# Designing a minibinder against ZipA

The target is cell division protein ZipA from Roseobacteraceae.

Target sequence: MTEAASKLFLFCGKPASGKSTLAHRLAGSDRTVVIAEDAWLAALFSDQMSAISDYVRCSGKLRDIMGPHIISLLRAGTSVVLDYPANTLKARAWMQGLAKSANAIGELHYLDVADETCKARLRKRNDAGEHPFQLTDAQFDELCSHFVAPTDDEGFQIIVHHQA

Starting binder: QDIIEFLENAIAEVKDNGEDFTAESLEAAFSLFFFLYSKGFGKNGKDPNMTEEERKKFRKKLQKFLEFLQRFMRRFQ

Backbone model:
């Protein structure tokens, strides 16, 4: 057996950048489990979420229990794909804290895909008649104004993915 | 449980209180927007528990939610 440290896998990228595809692929890795915030919120709290404040309260409760659980998994040698938004410094600081507490590697997958490529993908999905939410280019730009590209000083092992 | 009703409540909350939102409250509202957005564009491309009529309604409401969030966002950008 190698003595390689377990990993906490995180994903950072704009809408339609490919985060879900990459997360799914990594979830198939040996000794790796997925923790998806949306699945857990829905399963545990769907009957308690009727307003924004409920979402904040319920997601806070989830993190309070899942944080220690993730640390325990990592310490036991199990890698974790964390399907939580990692697009802001605040979110990534919390996630790095988990990896650090577990003496695990925080592996951040940064999907550095050009805005025009993401916009084109969104338009293609709309033209396919899938009835998705349609973002204008201006709406895409506004949503992405909260996106913060990761930097080396955050403490992650950063793996950059480009759409050539 | 009714994700459309939840979205309607969120829209009303931003509409009624958005001028009083702190930066943190707007951040939470955008986090909720992205959570709901992922439900409409998840791994399967469609939420299998929604009828076609429900998906159309959800999409329209989600766009309205974003429009209200954008109205108040510039105060903190």
């Amino acid at each position: 057996m190698t003595e390689a440290a377990s990993k906490l896998f995180l994903f950072c990228g704009k809408p339609a950048s490919g985060k879900s595809t990459l997360a799914h692929r990594l979830a198939g890795s040996d000794r790796t489990v997925v923790i998806a915030e949306d699945a857990w919120l829905a399963a545990l709290f769907s009957d308690q979420m009727s307003a924004i404040s409920d979402y904040v309260r319920c997601s806070g409760k989830l993190r309070d229990i899942m944080g220690p659980h993730i640390i325990s998994l990592l310490r036991a040698g199990t890698s974790v794909v964390l399907d939580y938004p990692a697009n802001t410094l605040k979110a990534r600081a919390w996630m790095q804290g988990l990896a650090k507490s577990a003496n695990a590697i925080g592996e951040l997958h940064y999907l550095d895909v050009a805005d025009e490529t993401c916009k084109a993908r969104l338009r293609k999905r709309n033209d396919a008649g899938e009835h998705p939410f349609q973002l204008t280019d201006a709406q895409f730009d506004e949503l992405c104004s909260h996106f913060v590209a990761p930097t080396d000083d955050e403490g992650f092992q950063i793996i950059v993915h480009h759409q050539a | 449980q009714d994700i459309i009703e939840f979205l309607e409540n969120a829209i009303a909350e931003v509409k009624d209180n958005g001028e009083d939102f702190t930066a943190e409250s707007l951040e939470a509202a955008f986090s909720l927007f992205f959570f709901l957005y992922s439900k409409g564009f998840g791994k399967n491309g469609k939420d299998p528990n929604m009828t076609e009529e429900e998906r159309k309604k959800f999409r329209k409401k989600l766009q309205k939610f974003l429009e209200f969030l954008q109205r108040f966002m510039r105060r903190f950008q």

Every structure and every change in binding described here is a computational prediction, unconfirmed by experiment.

## 1. L32D

The first replacement, L32D, alters a leucine in the binder's second helix that rests against the target's I52 and Y55. The design scores far below the starting binder, which remains our template. No reliable bound structure emerges, probably because burying a charge against these nonpolar surfaces is costly.

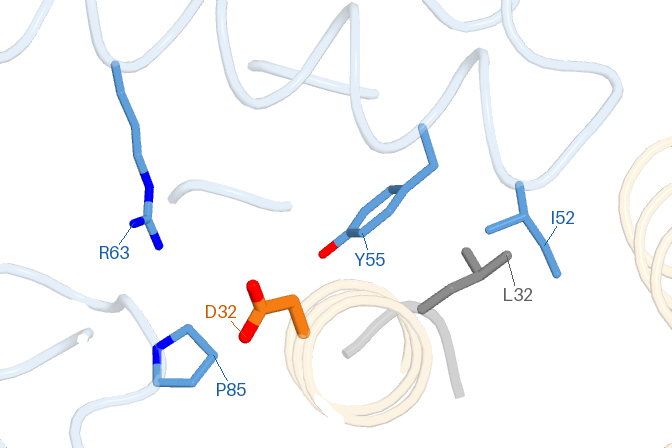
L32D laid onto the earlier design's pose near target I52 and Y55, with the old side chain gray, the new one orange and target residues blue. The close-ups each come from a single predicted structure, whose polar contacts are dashed; a bond that most other predictions lack is treated as absent in the text.

## 2. F33L

Next door, the binder's F33 lies against target F133 and L143. With F33L, the design falls far below the template and cannot be placed with confidence. Leucine is still hydrophobic, so the ring's size or flat shape seems to matter.

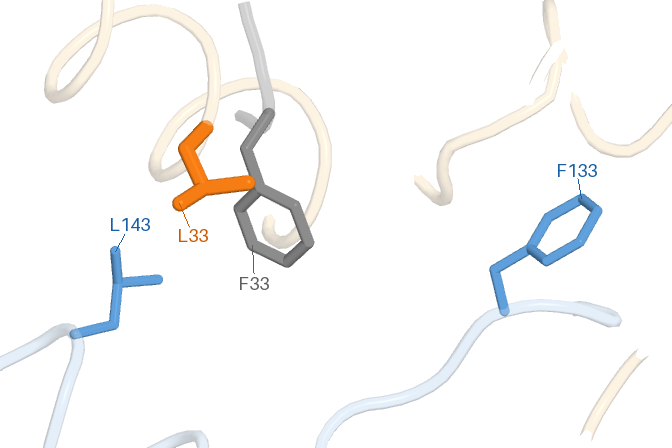
F33L beside target F133 and L143.

## 3. F6Q, E13D, L32F and R59Y

Before these replacements, binder F6 touches target M49, S50 and A51, while E13 contacts I52 and hydrogen-bonds to its backbone. L32 meets I52 and Y55, and R59 meets P132.

The design scores above the template and takes its place. Q6 hydrogen-bonds to the backbone of target S46 and M49, and D13 keeps the I52 bond while touching A51. F32 adds M49 to its partners, and Y59 spans H131, P132 and F133, although binder N9 loses a hydrogen bond to S50. Polar groups along the exposed backbone and broader nonpolar coverage could both help, but no single replacement can take the credit.

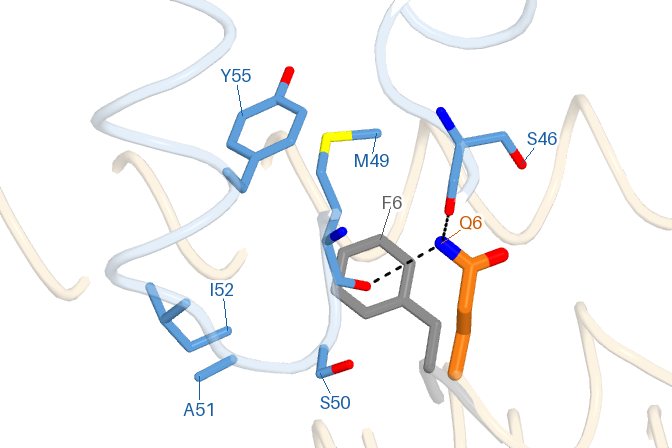
F6Q with target S46, M49, S50 and A51.

## 4. E24Y, G45Y, Y59W and E67S

Binder E24 and E67 only graze target K90 and Q139, respectively, and G45 has no lasting contact. Y59 covers H131 through F133.

Together, the replacements score far below the template. Y24 reaches target V56 and Y45 brushes A42, but S67 has no regular partner and W59 retains only F133. Binder V14 also loses I52, and Q70 loses Q139. The added bulk may disturb the overall fit.

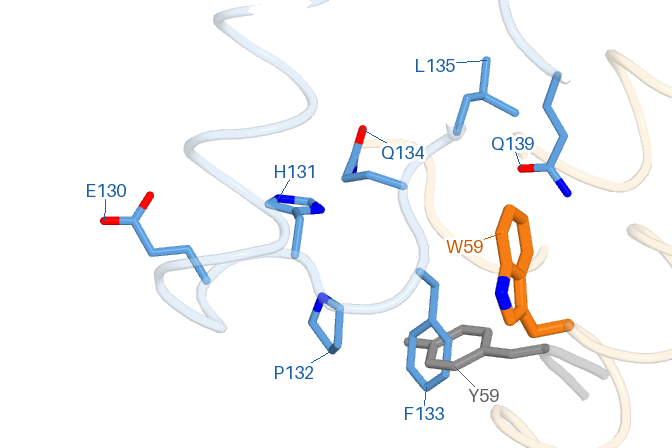
Y59W beside target H131, P132 and F133.

## 5. S31W

S31W puts the largest side chain where a small binder serine sits against target Y55. The result lands far below the template, with no dependable binding arrangement. There is probably too little room for tryptophan.

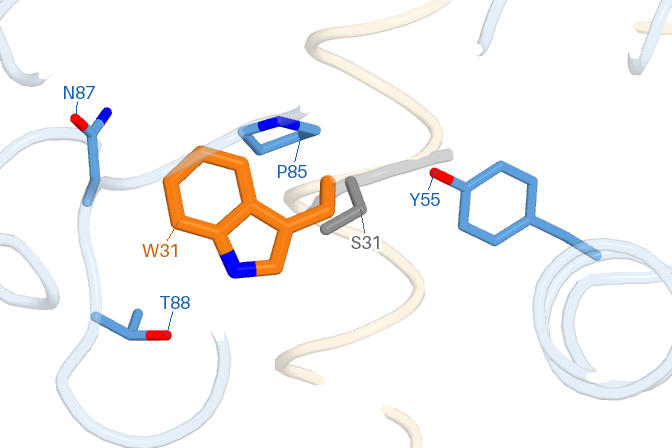
S31W near target Y55 and P85.

## 6. F32L and Q63L

Binder F32 contacts target M49, I52 and Y55, while Q63 touches F133 and hydrogen-bonds to Q139. Turning both into leucine scores far below the template and leaves the complex uncertain. Leucine cannot make that hydrogen bond, and it offers less surface than phenylalanine. Since the starting binder docks with L32, suspicion leans toward Q63L, though it is not tested alone.

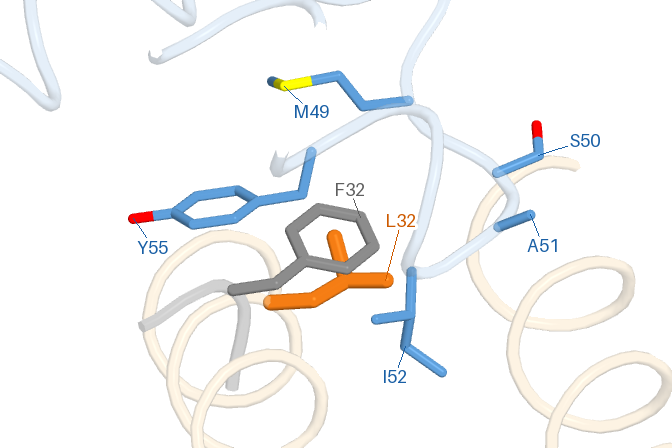
F32L with target M49, I52 and Y55.

## 7. A10N, Y59F, L66H and Q70Y

Binder A10 shares a backbone-to-backbone hydrogen bond with target S50, and Y59 lies along H131 through F133. In the third helix, L66 and Q70 both touch Q139, with Q70 also reaching E142.

This combination scores far below the template, and the prediction finds no convincing placement. Crowding near S50 or a polar histidine replacing leucine could contribute, but the effects cannot be separated.

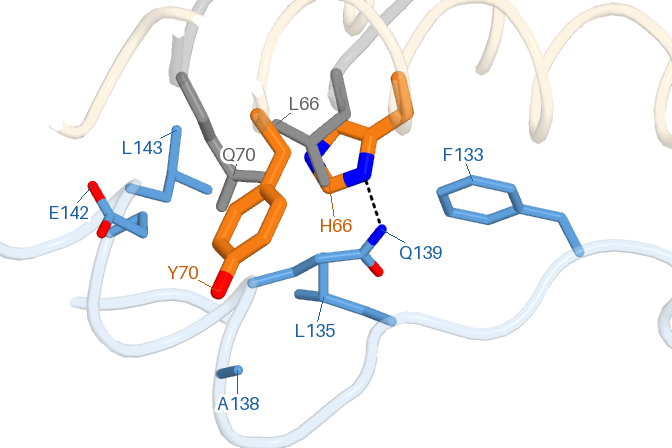
Q70Y and L66H near target Q139, E142 and L143.

## 8. A10E and L66D

These replacements put acids at binder A10, with its backbone bond to target S50, and L66, which leans on Q139. The score drops far below the template's, without a trustworthy complex. Aspartate likely suits the neighborhood of target F133 and L143 poorly, though E10 may share the blame.

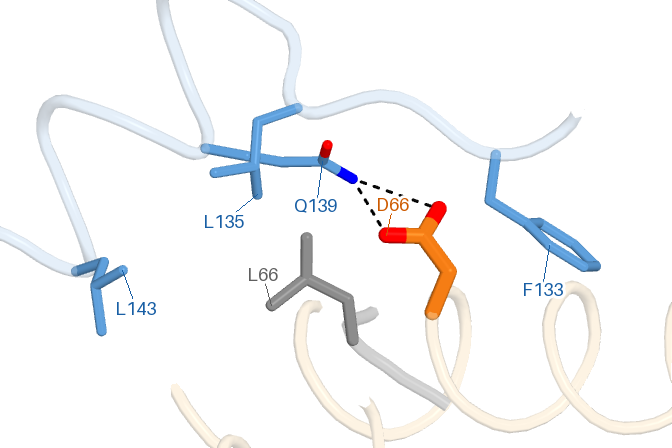
L66D among target F133, L135, Q139 and L143.

## 9. E24Q and A28L

Binder E24 makes glancing contact with target K90, as A28 does with I52, Y55 and V56. Replacing both gives a design far below the template, with no clear docking position. Leucine may overfill a narrow gap, and glutamine gives up a charge that complements K90.

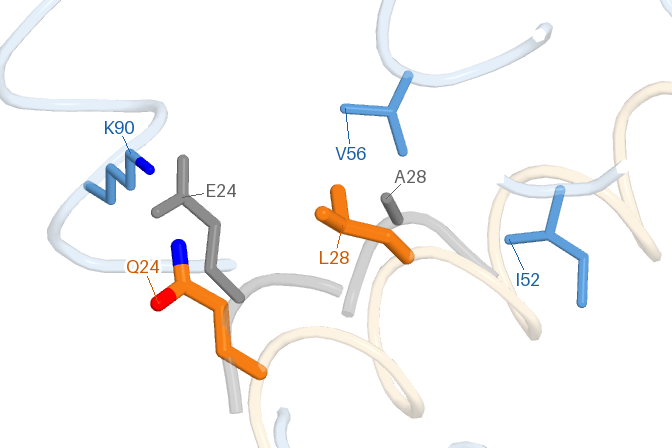
A28L and E24Q near target I52, V56 and K90.

## 10. A29G and S38R

Binder A29 rests on target I52, and binder S38 just reaches target D38. The pair of replacements scores far above the template, and both are carried forward.

R38 forms a salt bridge with target D38, while G29 has only faint contact with I52. Binder F41 loses F133, and M73 loses E142. The new charge pair is the most plausible source of the gain, but glycine might also let the helix settle closer.

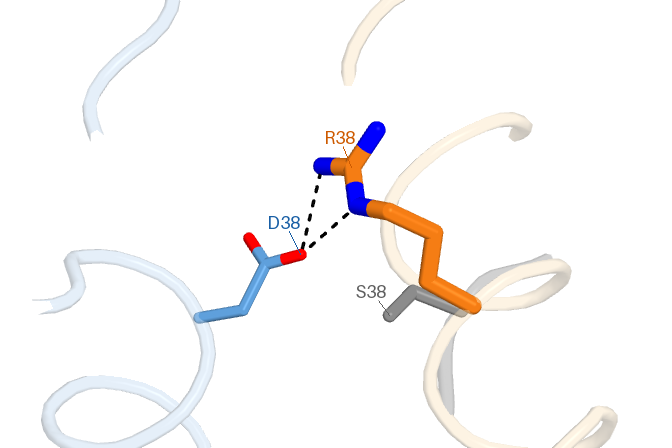
S38R with target D38.

## 11. L66F

L66F enlarges a binder side chain that now touches target Q139 and L143. It scores about level with the template, which is kept. Phenylalanine meets the same partners, suggesting that either hydrophobic residue serves here.

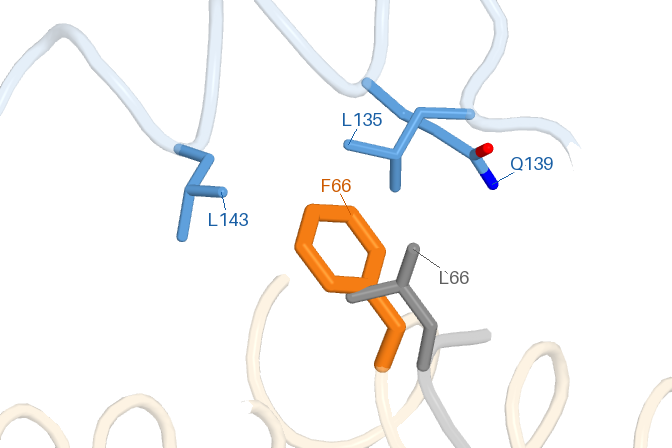
L66F beside target Q139 and L143.

## 12. N9A

N9A trims a binder asparagine lying against target S50. The score is essentially unchanged, and N9 stays. Alanine still touches S50, so the amide seems dispensable, although binder K39 loses its hydrogen bond to target S46.

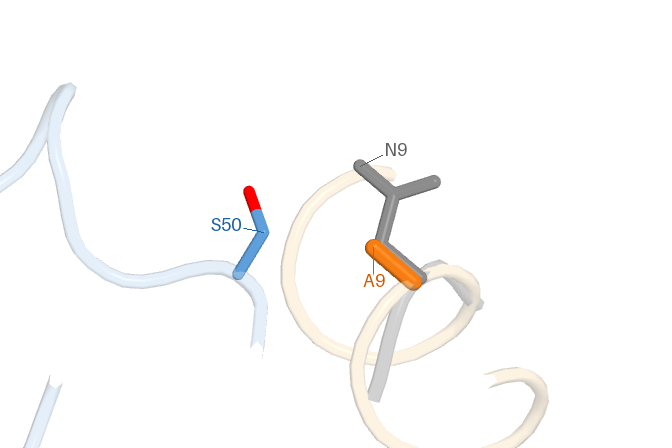
N9A next to target S50.

## 13. F21L, G29V, Y59H and L69R

Binder F21 sits against target I52, which G29 and L69 touch only lightly. Y59 now contacts F133.

The design comes in far below the template and yields no credible bound model. Three replacements surround I52, so a lost ring, extra bulk or a new charge could each spoil that hydrophobic site. A role for H59 cannot be excluded.

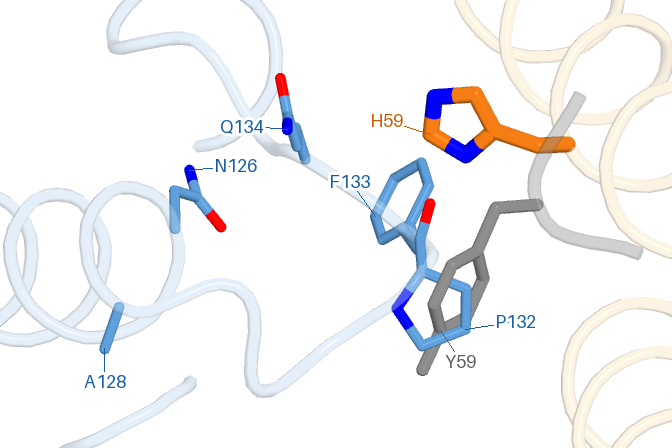
Y59H near target P132 and F133.

## 14. D13E, F21S, F41Q and E52Q

Binder D13 touches target A51 and hydrogen-bonds to the backbone of I52, whose side chain lies against F21. Binder F41 and E52 have no persistent partners.

This design scores below the template. E13 keeps the I52 bond, but S21 and Q41 make no lasting contact and Q52 only skims target E130. Binder F65 picks up I52, while the bonds from A10 to S50 and from K39 to S46 disappear. Losing F21's ring is a plausible, unisolated cause.

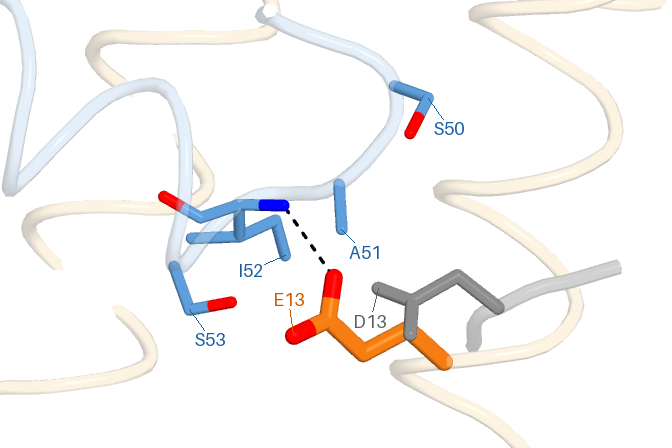
D13E beside target A51 and I52.

## 15. F41L

F41L changes a binder residue with no consistent target contact in the template. The two score about the same, so phenylalanine is retained. Leucine finds no partner either, which probably explains the indifference.

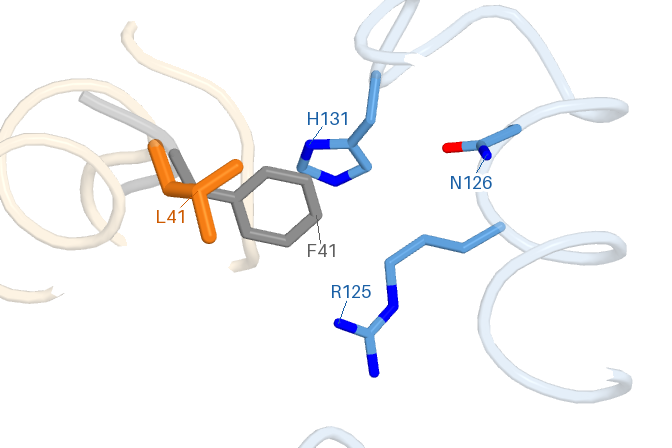
F41L near target R125, N126 and H131.

## 16. Y59A

Y59A removes a binder ring that touches target F133. The design scores above the template and replaces it.

Alanine contacts both P132 and F133. Elsewhere, binder Y37 gains a hydrogen bond to target H131, F41 meets P132, and Q77 hydrogen-bonds to H146. A small side chain may let this target loop nestle closer, which suggests that tyrosine is not what drives the gain in design 3.

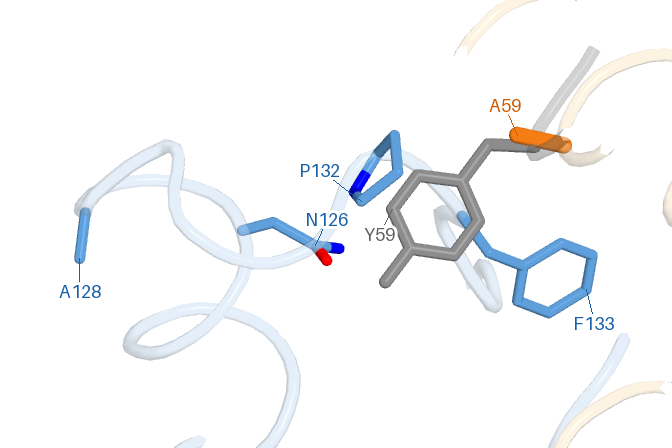
Y59A beside target P132 and F133.

## What ZipA wants from a binder

Design 16 is the best overall, scoring far above the start with a confidently predicted interface. It carries F6Q, E13D, A29G, L32F, S38R and R59A relative to the starting binder.

Final binder: QDIIEQLENAIADVKDNGEDFTAESLEAGFSFFFFLYRKGFGKNGKDPNMTEEERKKFAKKLQKFLEFLQRFMRRFQ

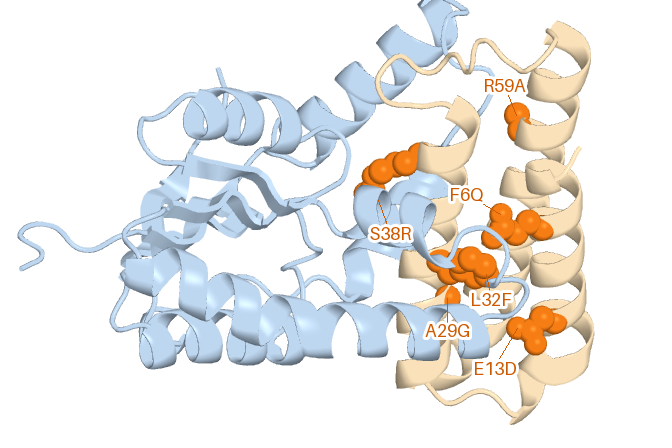
The final complex, with the target pale blue, the binder pale orange and side chains that differ from the start as orange spheres.

The predictions favor hydrophobic cover for two target patches. Binder V14, F21, F32 and F35 cover the one around M49, I52 and Y55. Binder F30, F33, L62 and L66 cover F133 and L143, with phenylalanine preferred over leucine at 33 and either acceptable at 66.

Around these patches, the favored design supplies polar partners. Binder Q6 and D13 hydrogen-bond to the target's backbone, and Q63 to Q139. Binder R38, E24 and R74 pair with target D38, K90 and E142, respectively, although none of these polar contacts is tested in isolation.

The predictions also favor small side chains at binder positions 31 and 59 and, more tentatively, at 10, 28 and 29. They argue against charge at 32 and probably at 66, and against adding bulk where the two proteins already lie close.